# Mutational analysis of a minibinder against a DUF4019 domain-containing protein

A single glutamine stood out in the binding site of the target, a DUF4019 domain-containing protein from Sphingomonadaceae. It hydrogen-bonded to the backbone of a 63-residue minibinder while phenylalanine rings from that binder lay against it. Nothing was measured in the laboratory: all structures were computed, and each effect was judged from the predicted interface.

Target sequence: MKRLGRYLMPFAAAAMLGGCNVQASIKEAEAEVGHFHHELDAGNWQAVWKGADPELRKAGTRAQFGQLLEAVHRKLGNVKSTKQVGWNANATTGGSFITVAMETTFERGSAAEQFVYRKGNADQLTLVGYHIQSEQMMVN

Starting binder sequence: QSPFEYENGILFFYKGKDGYYAELFYPDGSSNSEKFKTEEELRERYPEYFEKYPNFEKFSFAQ

In silico complex, binder last:
């Protein structure tokens, strides 16, 4: 008998584990968004850069990242609230990723933010990508 | 209501290393991703969207 739980458990165990694991990962990503916003509001983009996944640090320069986050903070002000409005969970040979789409209200305007996290060892999330779209944010 | 809402999802536009992207994320965890060679092709794909929201800033720090 091949392990009966292997074939029967994919339906029940995958549904239970997939549901619990995905929801837990989304909750964890939302907590990481909170940490990101805390550092953003403090003007501490350097901490965000230092804690980010190596893939994020290969996407551009430290100066470019700092300029972006400083502009977000300067133009929009402090975060007032944020709400998750979409997500994606994707497992590849290159890693496991959780993406959360956020509607964020700042003091001076609203934005759609997208956070991409790699799920690493011990299910720790590290920032791999950041996107922001806003009608009110002007970088010049 | 977000100006980036599209068909009950949230639509993101960004420039990647291989082209331009439109990604649509839904509350149920489904998503769609479309790739375009040029920004003009991206804008032509979503003409009603860009007619309604012609002015916005988008910024990305990702591969």
């Amino acid at each position: 008998m091949k392990r009966l739980g292997r074939y029967l458990m994919p339906f029940a165990a995958a549904a239970m584990l997939g549901g619990c694991n995905v929801q837990a990962s989304i909750k964890e990503a939302e907590a990481e968004v909170g940490h990101f916003h805390h550092e953003l509001d403090a003007g501490n983009w350097q901490a965000v850069w230092k804690g980010a996944d190596p893939e994020l640090r290969k996407a551009g320069t430290r100066a470019q990242f700092g300029q972006l986050l400083e502009a977000v903070h300067r133009k929009l002000g402090n975060v007032k609230s944020t709400k998750q409005v979409g997500w994606n969970a994707n497992a590849t040979t290159g890693g496991s990723f959780i993406t959360v789409a956020m509607e964020t209200t700042f003091e001076r305007g609203s934005a759609a933010e997208q956070f991409v996290y790699r799920k690493g060892n011990a299910d720790q999330l590290t920032l791999v990508g950041y996107h922001i779209q806003s009608e009110q944010m002007m970088v010049n | 209501q977000s100006p980036f809402e599209y068909e009950n999802g949230i639509l993101f536009f960004y420039k990647g290393k291989d082209g331009y992207y439109a990604e649509l994320f839904y509350p149920d965890g489904s998503s769609n991703s479309e790739k375009f060679k040029t920004e003009e092709e991206l804008r032509e794909r979503y003409p009603e969207y860009f007619e309604k929201y012609p002015n916005f800033e988008k910024f990305s720090f990702a591969q």

Beside this glutamine, Gln133, binder Phe4, Phe12 and Phe25 covered a sheet surface formed by target Ala101, Ala112 and Gln114. Binder Tyr26 and Pro27 made backbone hydrogen bonds to target Trp87. The binder's fourth strand paired with target Tyr130 and Ile132, setting binder Phe61 against the target's helices. Each candidate was made from, and compared with, the best design at that point, termed the parent sequence.

## 1. L11H/E23T/D28W

Where L11H/E23T/D28W was made, predicted affinity slipped. In the binder, His11 kept the first-strand backbone bond to target Gln133, Thr23 lost a marginal contact with target Gln114, and loop residue Trp28 only grazed target Trp87, as aspartate had. Binder Tyr26 and Pro27 lost their bonds to Trp87, so the bulky tryptophan may have distorted the loop, although it was not tested alone.

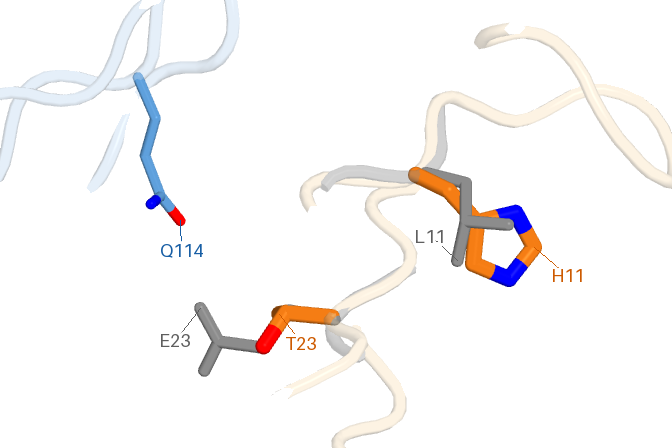
Binder L11H/E23T near target Gln114, with old side chains in gray, new ones in orange and target residues in blue. The close-ups each come from a single predicted structure, whose polar contacts are dashed; the text counts only contacts that most of the models share.

## 2. F4N/G29Y

The sequence containing F4N/G29Y was predicted to bind far more loosely. In the parent sequence, loop residue Phe4 had rested against target Ala112, Gln133 and Ser134, and third-strand Gly29 had brushed target Trp87 and Asn88. The candidate could not be placed reliably. Loss of aromatic packing and crowding at the former glycine were both plausible causes.

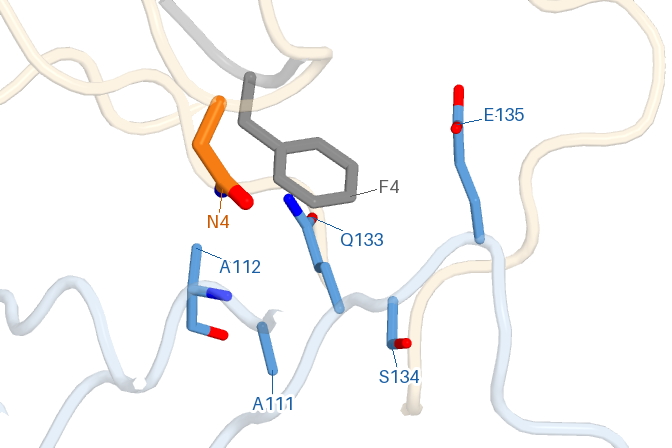
Binder F4N laid onto the parent's pose, with target Ala112, Gln133 and Ser134.

## 3. S33T/K35I

For binding to the target, S33T/K35I was computed to be favorable. Neither third-strand position made steady contact with the target before or after, so the contacts did not explain the gain. Threonine and isoleucine are β-branched and favor strands, and they may have steadied the binder's own sheet. This candidate became the parent sequence.

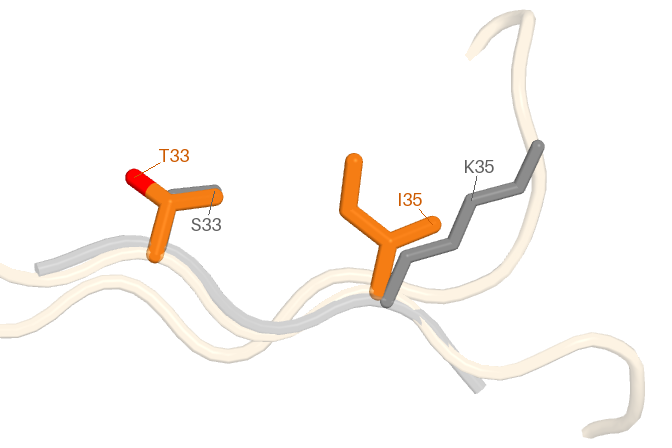
Binder S33T/K35I, with no target residue near enough to be drawn.

## 4. I10V/F12L

I10V/F12L was read as a probable large loss in predicted affinity. On the binder's first strand, Val10 still met target Val85. Phe12 had spanned target Ala101, Ala112, Glu113, Gln114 and Gln133, whereas Leu12 retained only Ala112 and Gln114. Contacts around binder Ser2 and Phe4 also rearranged. A broad ring probably covered the small alanines better than leucine could, though I10V may have contributed.

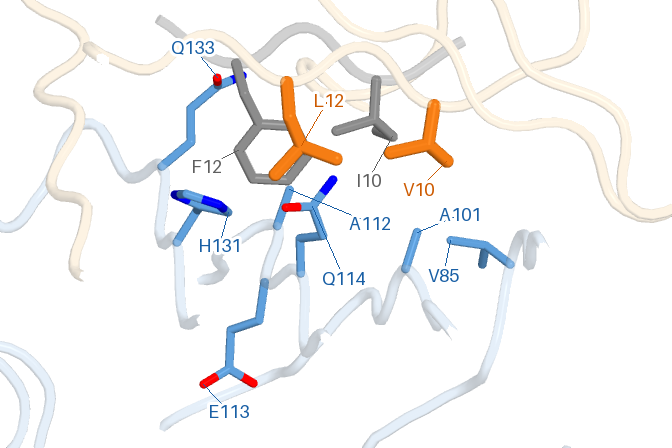
Binder I10V/F12L with target Val85, Ala101, Ala112, Gln114 and Gln133.

## 5. F12R/Q63M

The predicted effect of F12R/Q63M on binding, judged against the parent sequence, was a large reduction. Binder Phe12 had occupied the center of the sheet contact, and terminal Gln63 had leaned on target Lys58 and Ala59. No dependable arrangement emerged for the new complex. Burying a charged arginine over the target's alanines seemed the likelier problem, but the mutations were not separated.

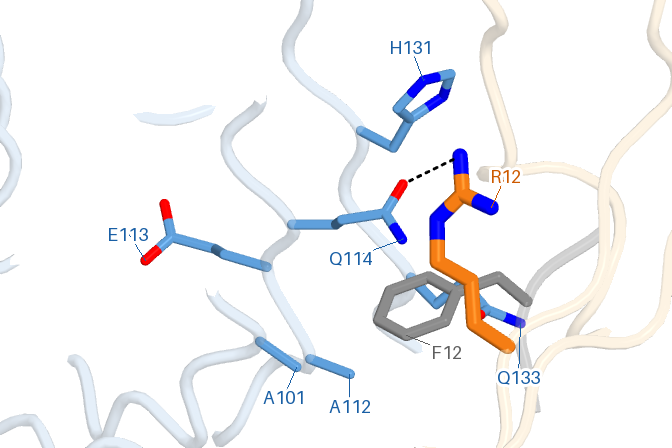
Binder F12R with target Ala101, Ala112, Gln114 and Gln133.

## 6. F25R/Q63W

With F25R/Q63W in place, modelled affinity was roughly preserved. Binder Arg25, on the second strand, gave up the ring's contacts with target Gly86 and Asn88, but kept Thr99, Ala101 and Gln114 and hydrogen-bonded to the last. Binder Trp63 entered the pocket lined by target Trp49, Leu56 and Phe65 and paired with Tyr130, the role held by binder Phe61 at the start.

The pose shifted, and binder Phe59 paired with target Ser134 instead of Ile132. The fourth strand had apparently slid along the target, offering the pocket a different aromatic ring. The parent sequence was retained.

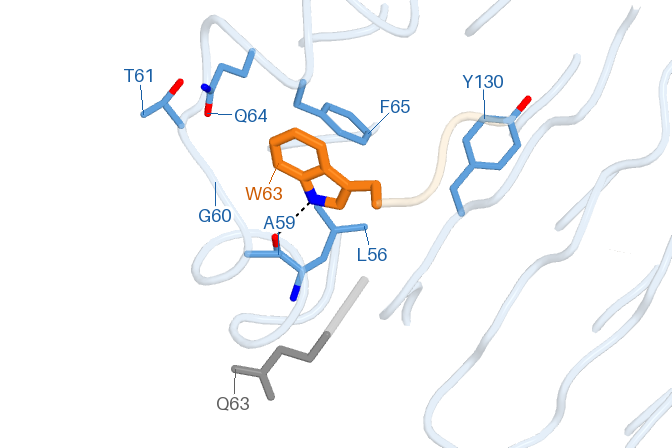
Binder Q63W with target Leu56, Ala59, Phe65 and Tyr130, the old binder laid onto the new pose.

## 7. I10F/Y14F/E51D

The candidate carrying I10F/Y14F/E51D was expected to bind more weakly. Binder Phe10 reached beyond target Val85 to Glu103 and Ala112, Phe14 stayed against target His131, and helical Asp51 remained outside the interface. Binder Phe4, however, lost target Ser134 and Met138. The larger residue at position 10 may have gained its contacts at that neighbor's expense.

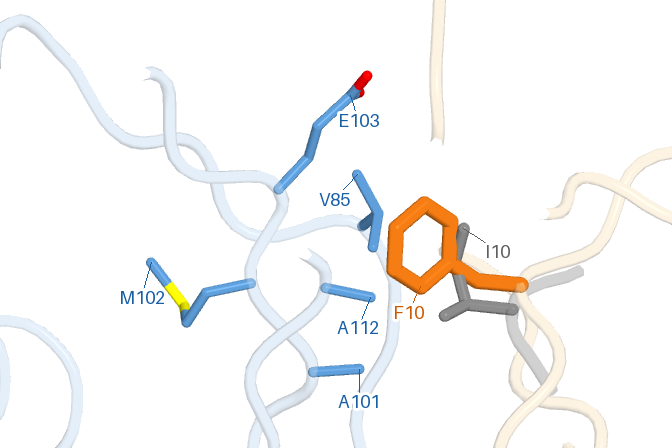
Binder I10F with target Val85, Glu103 and Ala112.

## 8. F12L/F25I

Against this target, F12L/F25I was predicted to be strongly unfavorable. The two binder rings had shared target Ala101 and Gln114 from adjacent strands, and without them the binder's position was uncertain. Both replacements were hydrophobic, which suggested that this surface required size and flatness as well as nonpolar character.

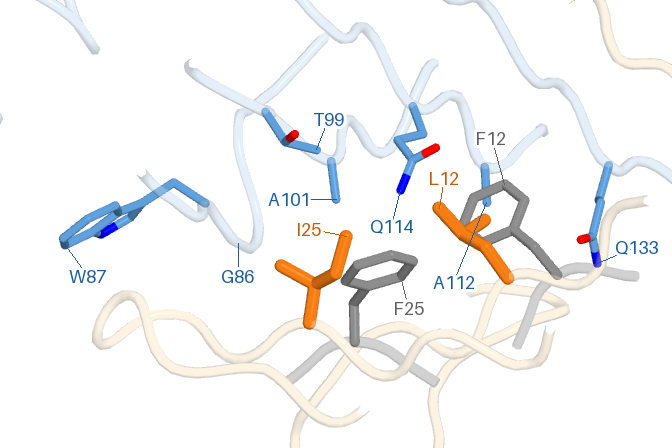
Binder F12L/F25I with target Gly86, Thr99, Ala101, Ala112 and Gln114.

## 9. F12R/F59L

The computed reading of F12R/F59L was a probable steep fall in affinity. Binder Phe59 had paired with the backbone of target Ile132 and lain against Ile132, Met137 and Met138. The new contacts could not be assigned with confidence. The result matched the other candidates lacking binder Phe12, leaving the cost of Leu59 unknown.

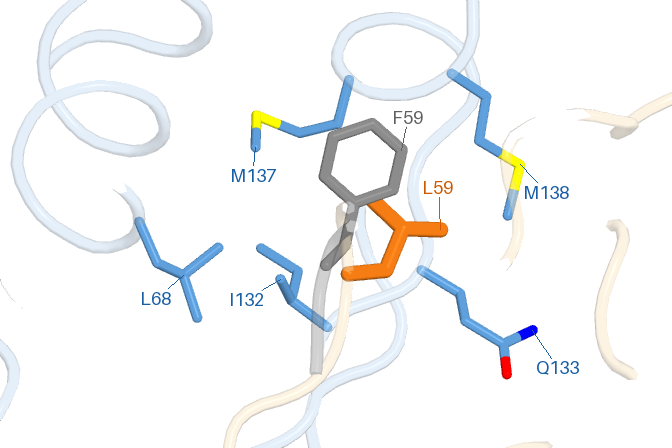
Binder F59L with target Leu68, Ile132, Met137 and Met138.

## 10. E5D/K37E/F59Y

Relative to the parent sequence, E5D/K37E/F59Y improved predicted binding. Binder Tyr59 kept the strand pairing and its contacts with target Ile132 and Met137, and met Leu68 in place of Met138. In the binder's loops, Glu37 newly touched target Gly5, while Asp5 remained near the like charge of target Glu103. Binder Ile10 also reached Glu103, and binder Glu23 gained a hydrogen bond to target Gln114.

Tyrosine may have suited a partly exposed hydrophobic patch, but no single mutation could be credited. All three were carried forward.

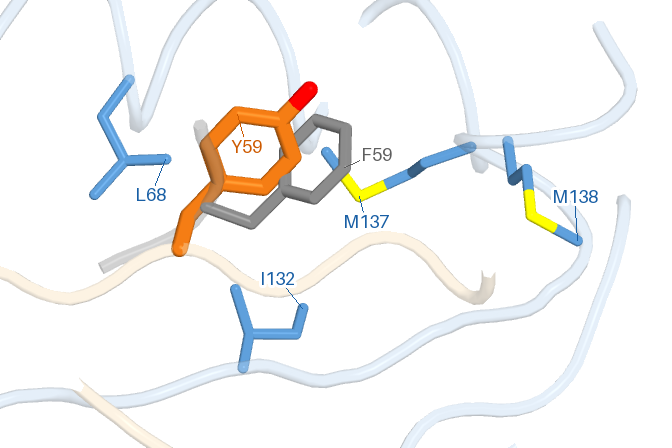
Binder F59Y with target Leu68, Ile132, Met137 and Met138.

## 11. Y14F/Y26A

Where Y14F/Y26A was introduced, predicted affinity dropped sharply. Binder Phe14 still lay against target His131, and Ala26 kept the backbone pairing with target Trp87. Small changes elsewhere, including the separation of binder Gln63 from target Lys58, did not readily explain the loss. The ring at position 26 may have supported the second strand, although the missing Tyr14 hydroxyl could also have mattered.

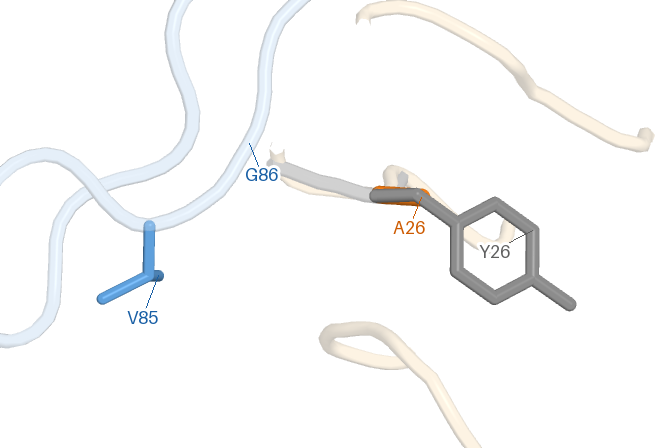
Binder Y26A with target Val85 and Gly86.

## 12. S2A/Y26F

The sequence containing S2A/Y26F was modelled as binding more tightly. Binder Phe26 preserved the pairing with target Trp87, consistent with the hydroxyl being dispensable there. Binder Ala2 largely withdrew from target Glu103, as did Ile10 and the like-charged Asp5, while Pro3 moved against it. Binder Tyr49 gained a hydrogen bond to target Gln133. Reduced repulsion and the new bond may both have helped, and this candidate became the parent sequence.

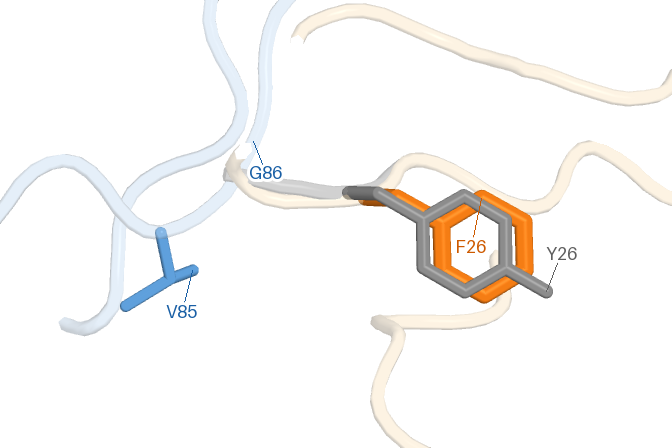
Binder Y26F with target Val85 and Gly86.

## 13. F26W/S60L

For target binding, F26W/S60L was computed to be highly unfavorable. Binder Trp26 still paired with target Trp87. On the fourth strand, Ser60 had touched and hydrogen-bonded to target His131, whereas Leu60 only skimmed Ile132 and Gln133. The binder shifted, losing the bonds from its Tyr49 to target Gln133 and from its Glu57 to target Ser134. Replacing the small polar serine probably disturbed the strand, though tryptophan's bulk was not excluded.

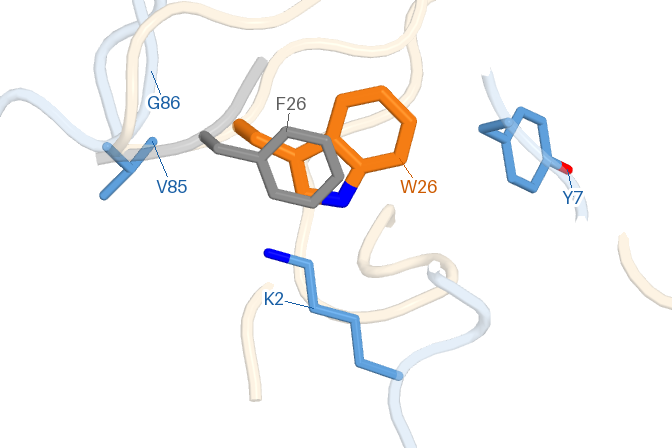
Binder F26W with target Lys2, Tyr7, Val85 and Gly86.

## 14. F13V/A22S/P27D

F13V/A22S/P27D was assessed as a likely major loss in modelled affinity. Binder Val13 and Asp27 kept the backbone bonds to target Gln133 and Trp87, respectively, and position 22 remained without steady target contact. The contacts therefore offered no explanation. Weaker packing within the binder or a more flexible loop without proline was possible.

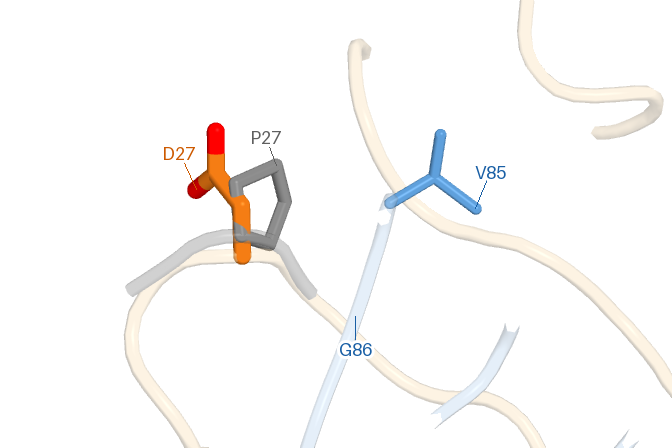
Binder P27D with target Val85 and Gly86.

## 15. Y53E/E57K

Judged against the parent sequence, Y53E/E57K greatly reduced predicted binding. Binder Glu53 put a negative charge near target Glu135, which the loop's tyrosine had only brushed. Binder Glu57 had paired with target Ser134 and rested on Met137 and Met138, but Lys57 retained only a glancing contact with Met138. Binder Tyr49 also lost its bond to target Gln133. Repulsion and fraying of the fourth strand were both reasonable explanations.

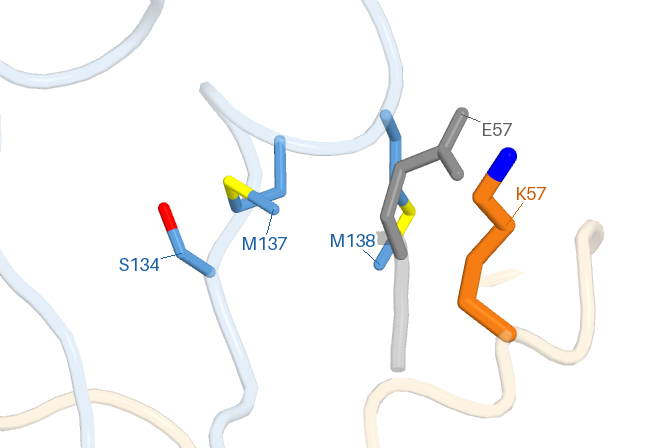
Binder E57K with target Ser134, Met137 and Met138.

## 16. G29T/E41Y

Where G29T/E41Y was made, expected affinity fell steeply. Binder position 41, in the first helix, stayed clear of the target. Thr29 pressed against target Trp87, which glycine had scarcely reached, while binder Phe26 and Pro27 lost their bonds to it and Phe25 lost target Asn88. Together with candidate 2, this suggested little tolerance for a side chain at position 29, though neither mutation there was isolated.

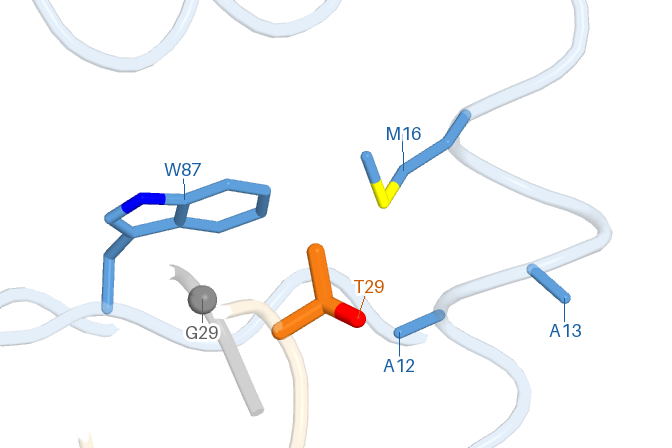
Binder G29T with target Ala12, Ala13, Met16 and Trp87.

## Final design and target preferences

Candidate 12 was the best design overall. It carried S2A/E5D/Y26F/S33T/K35I/K37E/F59Y, had a confidently modelled interface and was predicted to bind far better than the starting design.

Final binder sequence: QAPFDYENGILFFYKGKDGYYAELFFPDGSSNTEIFETEEELRERYPEYFEKYPNFEKYSFAQ

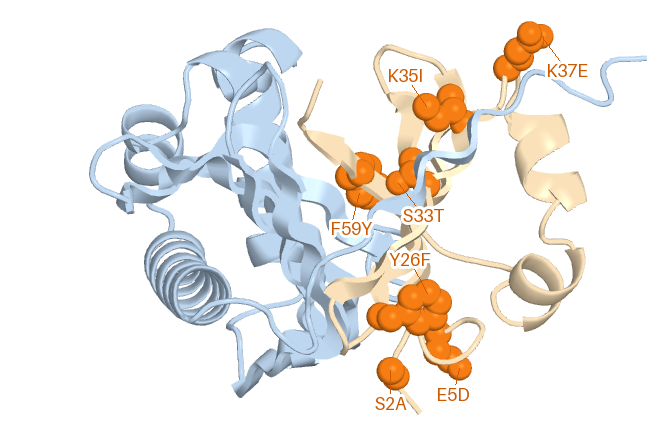
The final complex, with the target in pale blue, the binder in pale orange and side chains differing from the start as orange spheres.

Because mutations came in groups, preferences at single positions remained inferences. The predictions favored phenylalanine at binder positions 4 and especially 12, over the target sheet around Ala112 and Gln133. Binder Phe25 extended this cover, although arginine was tolerated there alongside Q63W. They also favored an aromatic ring in the target's helical pocket, supplied by binder Phe61, and tyrosine at binder position 59 beside target Leu68 and Ile132.

Backbone pairing held both flanks. Beside target Trp87, the favored binder had a medium-sized ring at 26, proline at 27 and glycine at 29. Along target Tyr130 to Ser134, it had glutamate at 57 and a small hydrogen-bonding serine at 60. Away from the interface, it kept Phe13 and had β-branched residues at 33 and 35. The predictions disfavored leucine or arginine at binder position 12, negative charge near target Glu135, and added bulk that came at the cost of backbone hydrogen bonds on either flank.